# Side chain by side chain: a minibinder for a Thermoproteaceae protein

The starting design is a 78-residue minibinder that lays three helices against a mostly helical patch of its target, a Family 453 protein from Thermoproteaceae.

Target sequence: MCVTKELLLRFYAEVNFSWRVMAHYRILATYGKPLDYYITEEPWRLYEVLEKAMGRHNAELMLRILSDWLSKNGCATTPEELKKILSNKNYWK

Starting design: SEEELIEKLVEKLLKQAIETGLKDIKDTYDDGVKEGLSDEDIKEKVQEAINSLIDNLGTILDAAEKAPDLFIWLYKQQ

Computed backbone of the complex, before any changes:
Amino acid sequence: MCVTKELLLRFYAEVNFSWRVMAHYRILATYGKPLDYYITEEPWRLYEVLEKAMGRHNAELMLRILSDWLSKNGCATTPEELKKILSNKNYWK
Amino acid sequence: SEEELIEKLVEKLLKQAIETGLKDIKDTYDDGVKEGLSDEDIKEKVQEAINSLIDNLGTILDAAEKAPDLFIWLYKQQ
């Protein structure tokens, strides 16, 4: 599996400012923790956290954006594979 | 001033959100056609994309009003 915490942190730093503000603000409001906490500590919950904080459409859109970015950065992944990876602790050690 | 910075950041964020949202709407329509969805199903998916864009714009405005320090902090992390 090529999806790593390091790549996810790079994505977060490179995603356009509007998405960073919206995601950070809503996740903090919903869970009391910032988005980068979940990237580093509980990446298997990222889809759940995005869906609950941002809604299903935004969560799916973010999967497409992240999938495209990962594919351009040496980690070819479909949105469907990415959803599984970000929803299942078994992918993470 | 700090107020002028916030106004410029809000403008930038709204423009980015609109640009991303319009691309999302177009892609949603094009994907529905490619998948062979009915006109009714395509309209429903496009409406969901529109509603999400409106909600995202509201979030940016809410963050600027209620959490300006967080807003500025996130800008400085670039």
């Amino acid at each position: 599996m090529c999806v790593t915490k390091e790549l996810l942190l790079r994505f977060y730093a490179e995603v356009n400012f509007s998405w960073r503000v919206m995601a950070h603000y809503r996740i903090l409001a919903t869970y009391g923790k910032p988005l980068d906490y979940y990237i580093t500590e509980e990446p298997w919950r990222l889809y759940e956290v995005l869906e609950k904080a941002m809604g299903r459409h935004n969560a799916e859109l973010m999967l497409r954006i992240l999938s495209d970015w990962l594919s351009k950065n040496g980690c070819a992944t479909t949105p469907e594979e990415l959803k599984k990876i970000l929803s299942n602790k078994n992918y993470w050690k | 001033s700090e107020e002028e910075l916030i106004e410029k950041l809000v403008e930038k964020l709204l423009k980015q959100a609109i640009e991303t949202g319009l691309k999302d709407i177009k892609d949603t329509y094009d994907d529905g056609v490619k998948e062979g969805l009915s006109d009714e199903d395509i309209k429903e998916k496009v409406q969901e994309a529109i509603n999400s864009l409106i909600d995202n714009l509201g979030t940016i405005l809410d963050a600027a009003e209620k959490a300006p320090d967080l807003f500025i902090w996130l800008y400085k992390q670039q």

The binder's first helix runs past target residues Asn16 to Val21 and reaches His57. Its second helix meets the target's Met22, Tyr25, Arg26, His57 and Asn58, while its third covers target Phe17, Val21, His24 and Tyr25.

All structures here are predictions, and every effect on binding is judged from the modelled interface rather than measured. Each variant makes one swap in the incumbent, the best design so far.

## 1. What does Ser52→Asn do in helix 2?

The variant ranks better and becomes the incumbent. Serine rests against target His57; asparagine keeps that contact and adds a hydrogen bond to target Asn58. Its longer amide side chain probably helps by reaching a polar partner that the short hydroxyl misses.

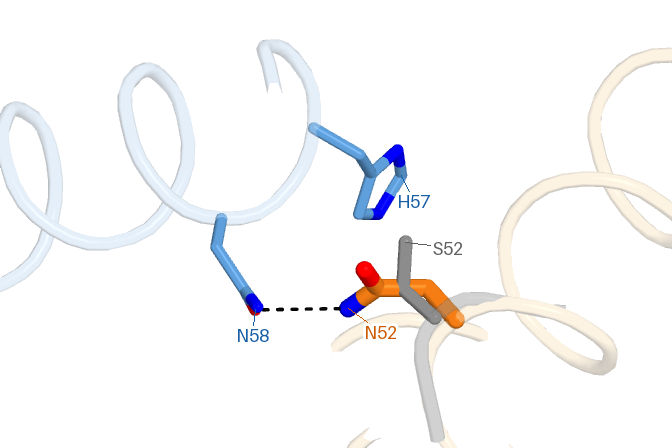
Ser52→Asn, with the old side chain in gray, the new one in orange, and target His57 and Asn58 in blue. Dashes in these pictures mark polar contacts in a single prediction; the discussion ignores those that don't recur across predictions.

## 2. How does Leu13→Ala fare in helix 1?

Predicted affinity is far higher, so Ala13 joins Asn52 in the incumbent. Leucine touches target Phe17, Ser18 and Val21, whereas alanine reaches only the first two. Around it, binder Leu9, Lys12 and Gln16 all gain contact with Phe17, although binder Leu74 loses it. The smaller side chain seems to let helix 1 settle more closely around the aromatic ring.

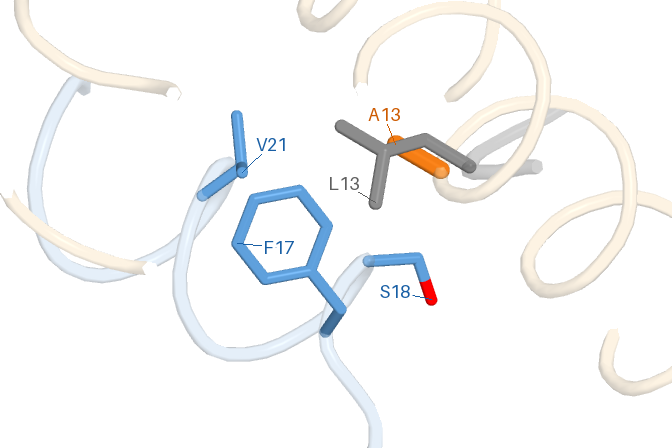
Leu13→Ala with target Phe17, Ser18 and Val21.

## 3. What happens with Tyr75→Phe in helix 3?

The ranking is about the same, and Tyr75 stays. Both rings lean on target Phe17, which suggests that the tyrosine hydroxyl adds little to this nonpolar contact.

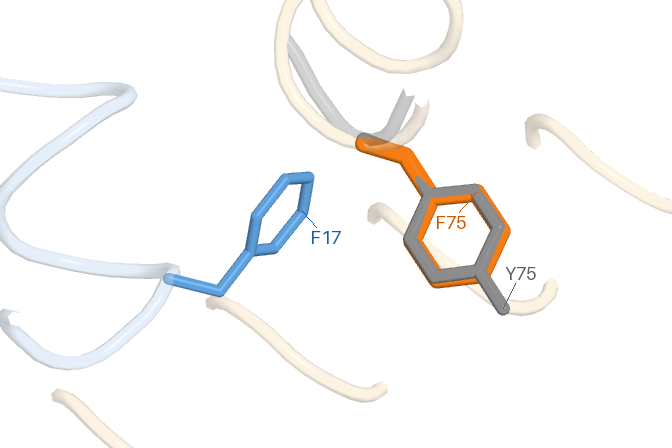
Tyr75→Phe beside target Phe17.

## 4. What comes of Gln16→Glu in helix 1?

Predicted affinity hardly moves, so the incumbent keeps glutamine. Either residue lies against target Asn16 and Phe17 and hydrogen-bonds to the backbone of Phe17 and Ser18. The two have similar shapes and both offer an oxygen acceptor, which may matter more here than charge.

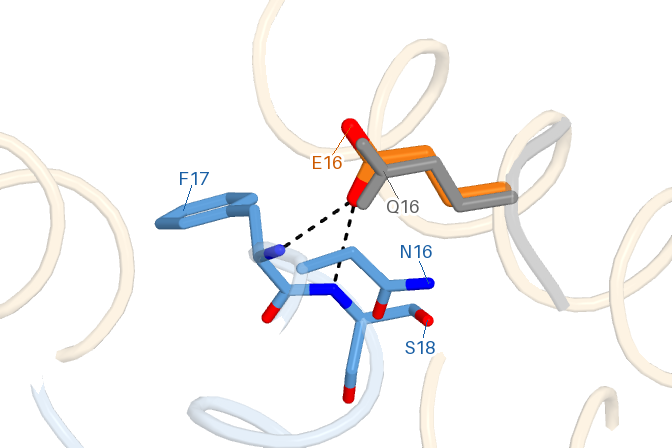
Gln16→Glu with target Asn16, Phe17 and Ser18.

## 5. Where does Asn56→Tyr in helix 2 rank?

It ranks far worse and is set aside. Asparagine touches target Met22 and hydrogen-bonds to Asn58. Tyrosine keeps Met22 but gives up that bond, instead pressing against target Ser18 and Trp19 and bonding to Ser18 and the Trp19 backbone.

Elsewhere, binder Asp55 gains a salt bridge to target Arg26, but binder Lys12 and Gln16 stop packing against target Phe17, and binder Thr20 loses its hydrogen bond to target Asn16. The large ring plausibly makes its new contacts at the cost of unseating helix 1.

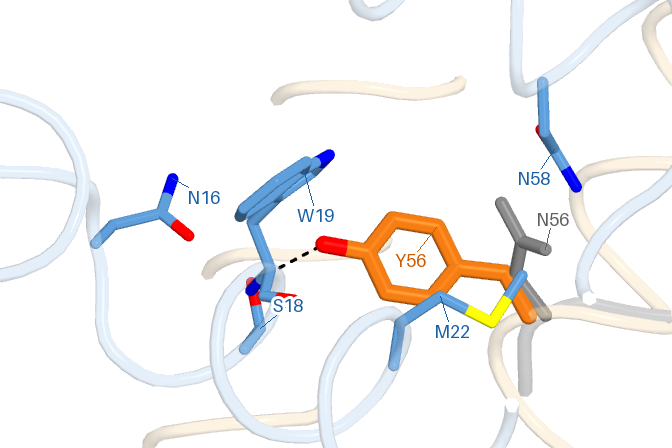
Asn56→Tyr among target Asn16, Ser18, Trp19, Met22 and Asn58.

## 6. What is the effect of Glu11→Ile in helix 1?

The variant ranks level with the incumbent, which keeps Glu11. Neither side chain has a lasting contact with the target, so the added hydrophobic surface apparently has no partner.

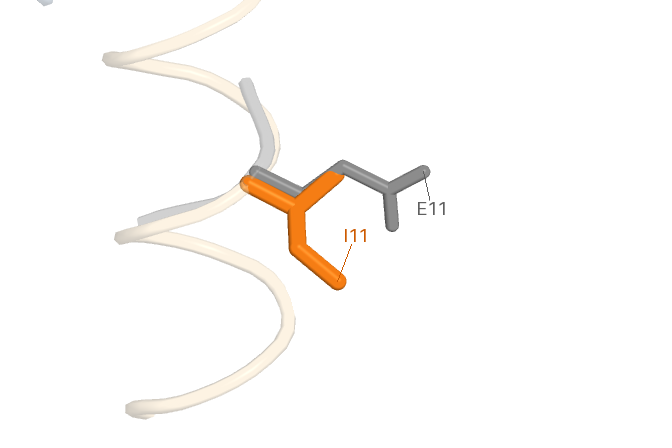
Glu11→Ile, with no target residue close enough to be drawn.

## 7. How does Gln78→Arg play out at the binder's tip?

Predicted affinity is essentially unchanged, and glutamine remains. It sits against target Arg20, while arginine only grazes that residue and target Ala13. Loosening this contact seems to cost little, perhaps because the chain's end is flexible.

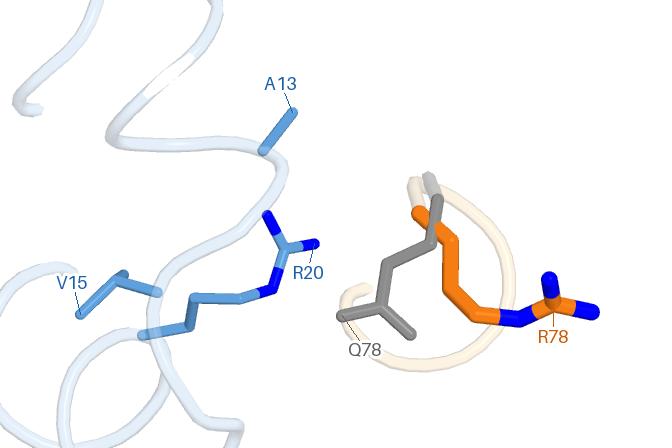
Gln78→Arg near target Ala13, Val15 and Arg20.

## 8. What does Ala67→Trp do in the loop after helix 2?

It ranks about the same and is not carried forward. Alanine meets only target Tyr25, whereas tryptophan also spreads over His24 and Leu28. There is evidently room for a large ring, but the contacts do not explain why the wider coverage brings no gain.

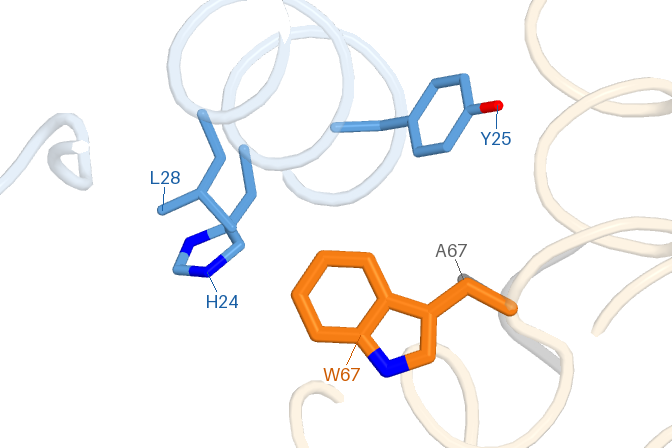
Ala67→Trp with target His24, Tyr25 and Leu28.

## 9. How does Gln78→Lys fare at the chain's end?

The ranking holds steady, leaving Gln78 in place. Lysine gives up glutamine's contact with target Arg20 and merely brushes target Ala13. Like arginine, it may be kept away from Arg20 by their shared positive charge.

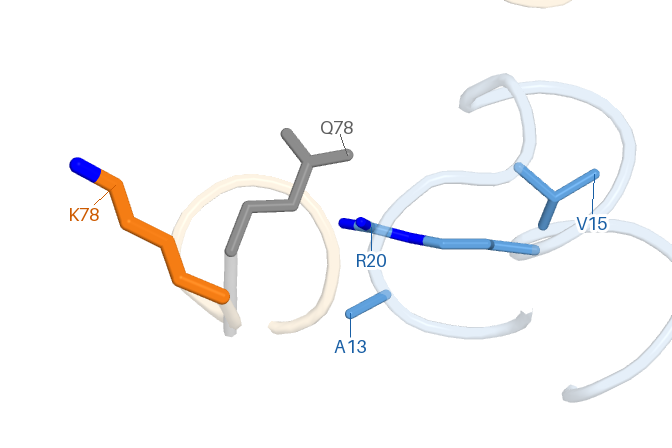
Gln78→Lys near target Ala13, Val15 and Arg20.

## 10. What about Gln78→Glu at the same position?

Predicted affinity stays about level, and the swap is not kept. Glutamate retains the contact with target Arg20 and adds a salt bridge to it, while the backbone of binder Leu74 loses its hydrogen bond to that arginine. The two changes may cancel, or this terminal position may simply count for little, since neutral, positive and negative side chains all rank alike.

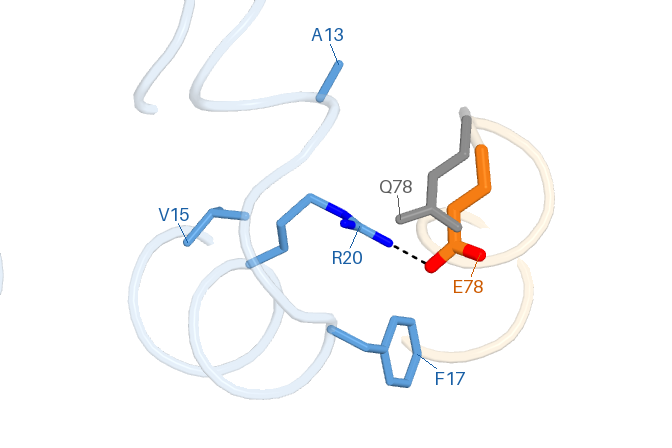
Gln78→Glu with target Ala13, Val15, Phe17 and Arg20.

## 11. What happens with Asp62→Glu in helix 2?

The two designs rank much alike, so Asp62 stays. Both acids lie against target Tyr25 and hydrogen-bond to it. The site appears to accommodate an extra methylene without rewarding it.

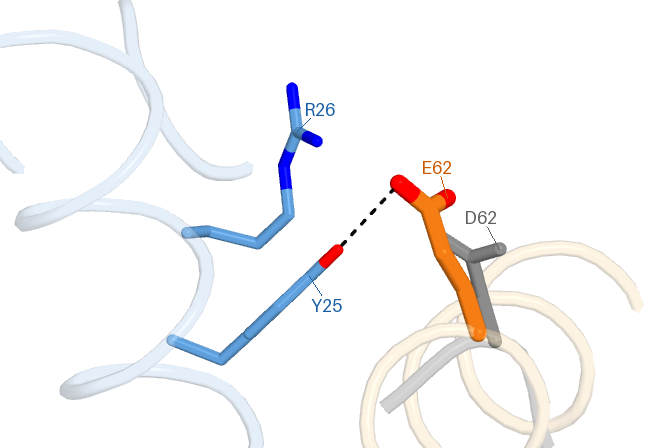
Asp62→Glu beside target Tyr25 and Arg26.

## 12. Where does Gly58→Lys in helix 2 rank?

It roughly ties with the incumbent, which retains glycine. Neither residue engages the target consistently. Lysine generally suits a helix better than glycine does, but any such benefit does not show in the ranking.

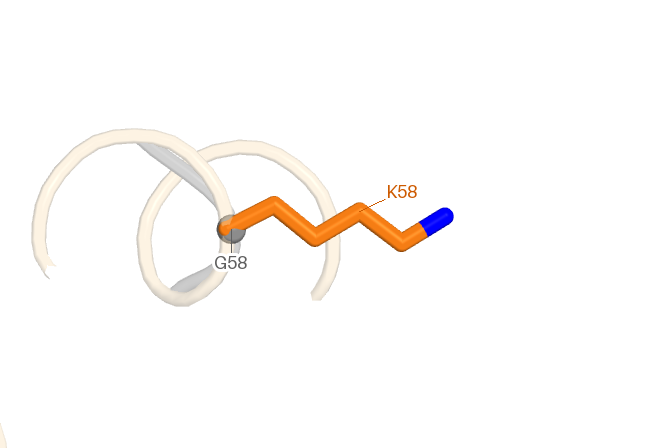
Gly58→Lys, with no target residue near enough to appear.

## 13. What comes of Ala17→His in helix 1?

Predicted affinity is lower, so alanine stays. It only skims target Ser18, while histidine hydrogen-bonds to Ser18 and fits against both it and Trp19. Binder Thr59 also gains contact with target Tyr25.

However, binder Gln16 no longer nestles against target Phe17, binder Thr20 loses its bond to target Asn16, and binder Ile60 parts from target Met22. The ring probably needs more room than this spot offers and shifts its neighbours.

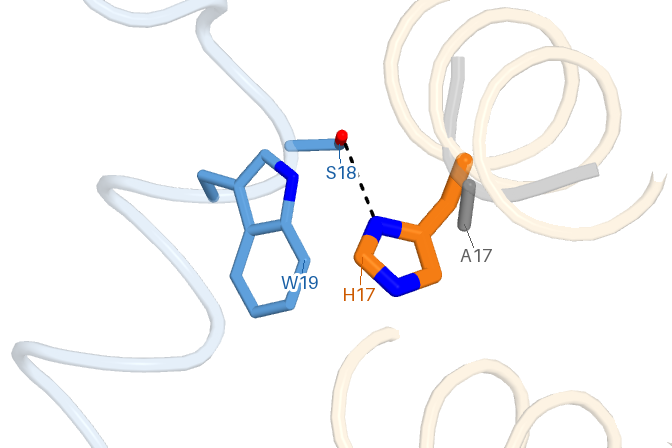
Ala17→His with target Ser18 and Trp19.

## 14. What is the effect of Thr59→Trp in helix 2?

There is no clear change in rank, and Thr59 is retained. Threonine touches target Met22 and Arg26 and hydrogen-bonds to the latter. Tryptophan drops that bond and the Met22 contact, lying against target Arg26 and Met54 instead. Its broad face may make up for what is lost.

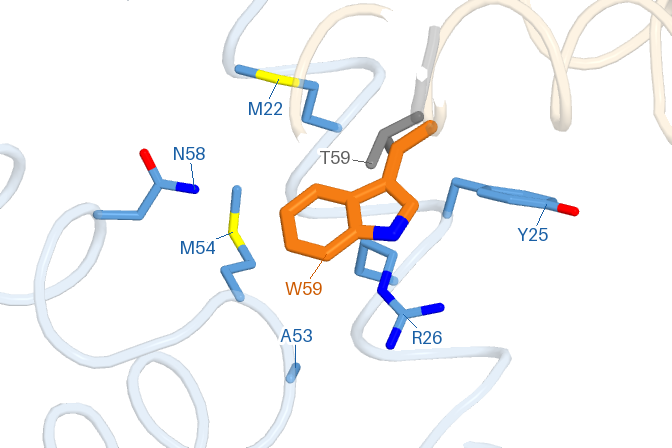
Thr59→Trp among target Met22, Tyr25, Arg26, Ala53, Met54 and Asn58.

## 15. How does Tyr75→Ile play out in helix 3?

Predicted affinity is similar, so the incumbent stands. Isoleucine meets target Phe17, as tyrosine does. Together with the phenylalanine variant, this suggests that hydrophobic bulk is enough here, with or without a ring.

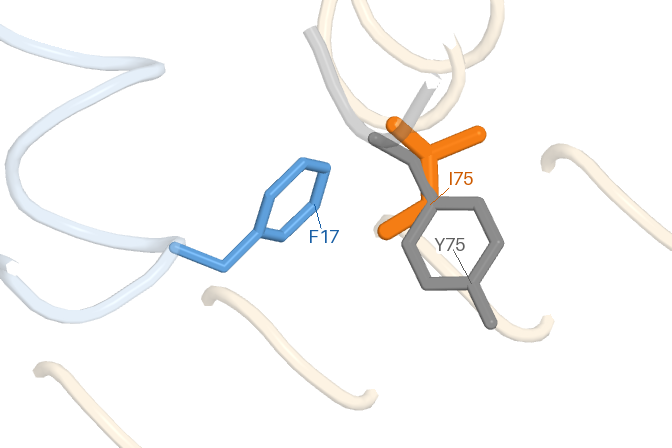
Tyr75→Ile beside target Phe17.

## 16. What does Ala63→Leu do in helix 2?

This variant ranks far worse, and Ala63 remains. Alanine sits against target Tyr25. Leucine keeps that contact and reaches target Val21, and binder Thr59 picks up Tyr25 as well.

Yet binder Ala67 comes away from Tyr25, binder Gln16 loses its packing with target Phe17, and the bond from binder Thr20 to target Asn16 disappears. Leucine likely acts as a wedge in a space suited to a methyl group, with effects that extend to helix 1.

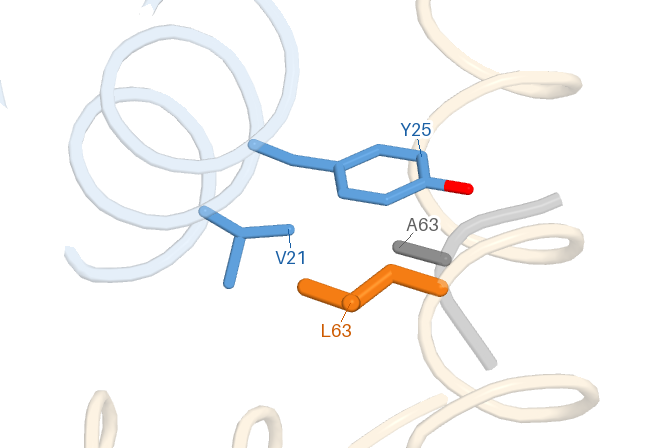
Ala63→Leu with target Val21 and Tyr25.

## 17. How does Ala67→Val fare in the loop?

The swap leaves predicted affinity about where it was and is not adopted. Valine touches target Tyr25 just as alanine does. With tryptophan also tolerated, this loop position seems fairly indifferent to size.

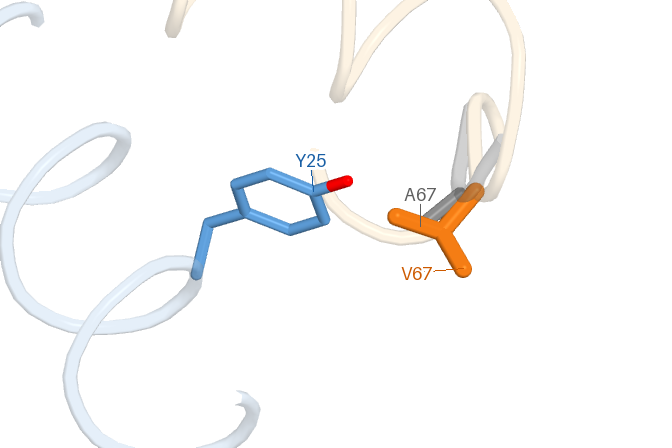
Ala67→Val beside target Tyr25.

## 18. What happens with Leu9→His in helix 1?

It ranks on a par with the incumbent, so leucine stays. Both side chains rest on target Phe17. Although histidine is more polar, its flat ring may supply a comparable contact surface.

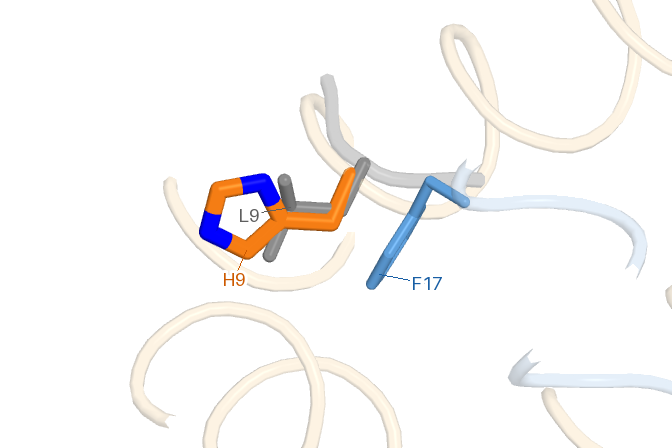
Leu9→His beside target Phe17.

## 19. What comes of Thr59→Tyr in helix 2?

Predicted affinity is little changed, and threonine keeps its place. Like tryptophan, tyrosine lies against target Arg26 and Met54 while giving up the Met22 contact and the hydrogen bond to Arg26. Both aromatic swaps look like even trades.

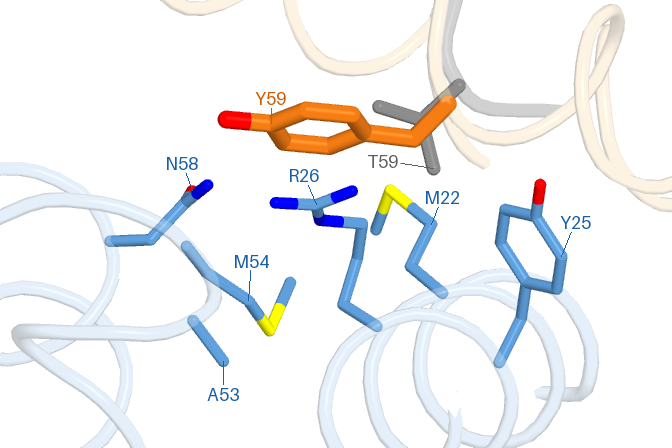
Thr59→Tyr among target Met22, Tyr25, Arg26, Ala53, Met54 and Asn58.

## What does this target want from a binder?

The best design overall carries Ser52→Asn and Leu13→Ala. It ranks far better than the start, and its interface is predicted with confidence.

Final design: SEEELIEKLVEKALKQAIETGLKDIKDTYDDGVKEGLSDEDIKEKVQEAINNLIDNLGTILDAAEKAPDLFIWLYKQQ

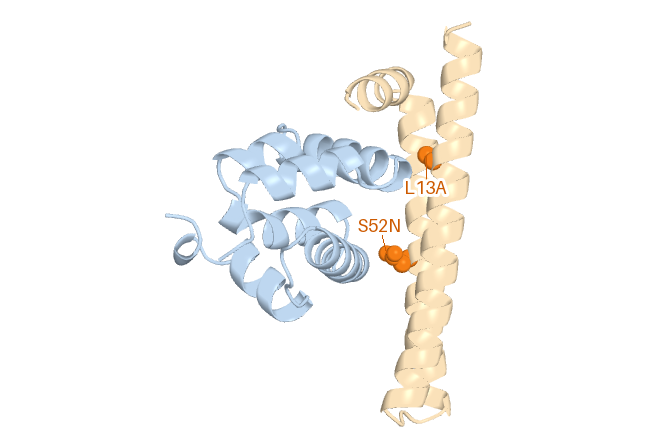
The final complex, with the target in pale blue, the binder in pale orange, and binder Ala13 and Asn52 as orange spheres.

The predictions favor a close fit around target Phe17, which is surrounded by binder positions 9, 12, 13, 16, 71 and 75. Hydrophobic binder residues Ile60, Leu70, Trp73 and Leu74 cover the neighbouring stretch from target Val21 to Tyr25. Modest polar side chains supply hydrogen bonds: binder Gln16 (or glutamate) to the target backbone, Thr20 to target Asn16, Asp24 to target His57, and Asn52 and Asn56 to target Asn58.

Alanine is favored over the larger residues tried at binder positions 13, 17 and 63, and asparagine over the alternatives at 52 and 56. Positions 9, 59, 62, 67, 75 and 78 accept the swaps tested without clear gain, as do 11 and 58, which lack steady target contacts.

The main thing to avoid is bulk at the tight positions. Larger side chains at 17, 56 and 63 each make new contacts, yet each lowers predicted affinity, and each costs binder Gln16 its packing with target Phe17 and binder Thr20 its bond to target Asn16. The predictions favor side chains that leave helix 1 seated against this part of the target.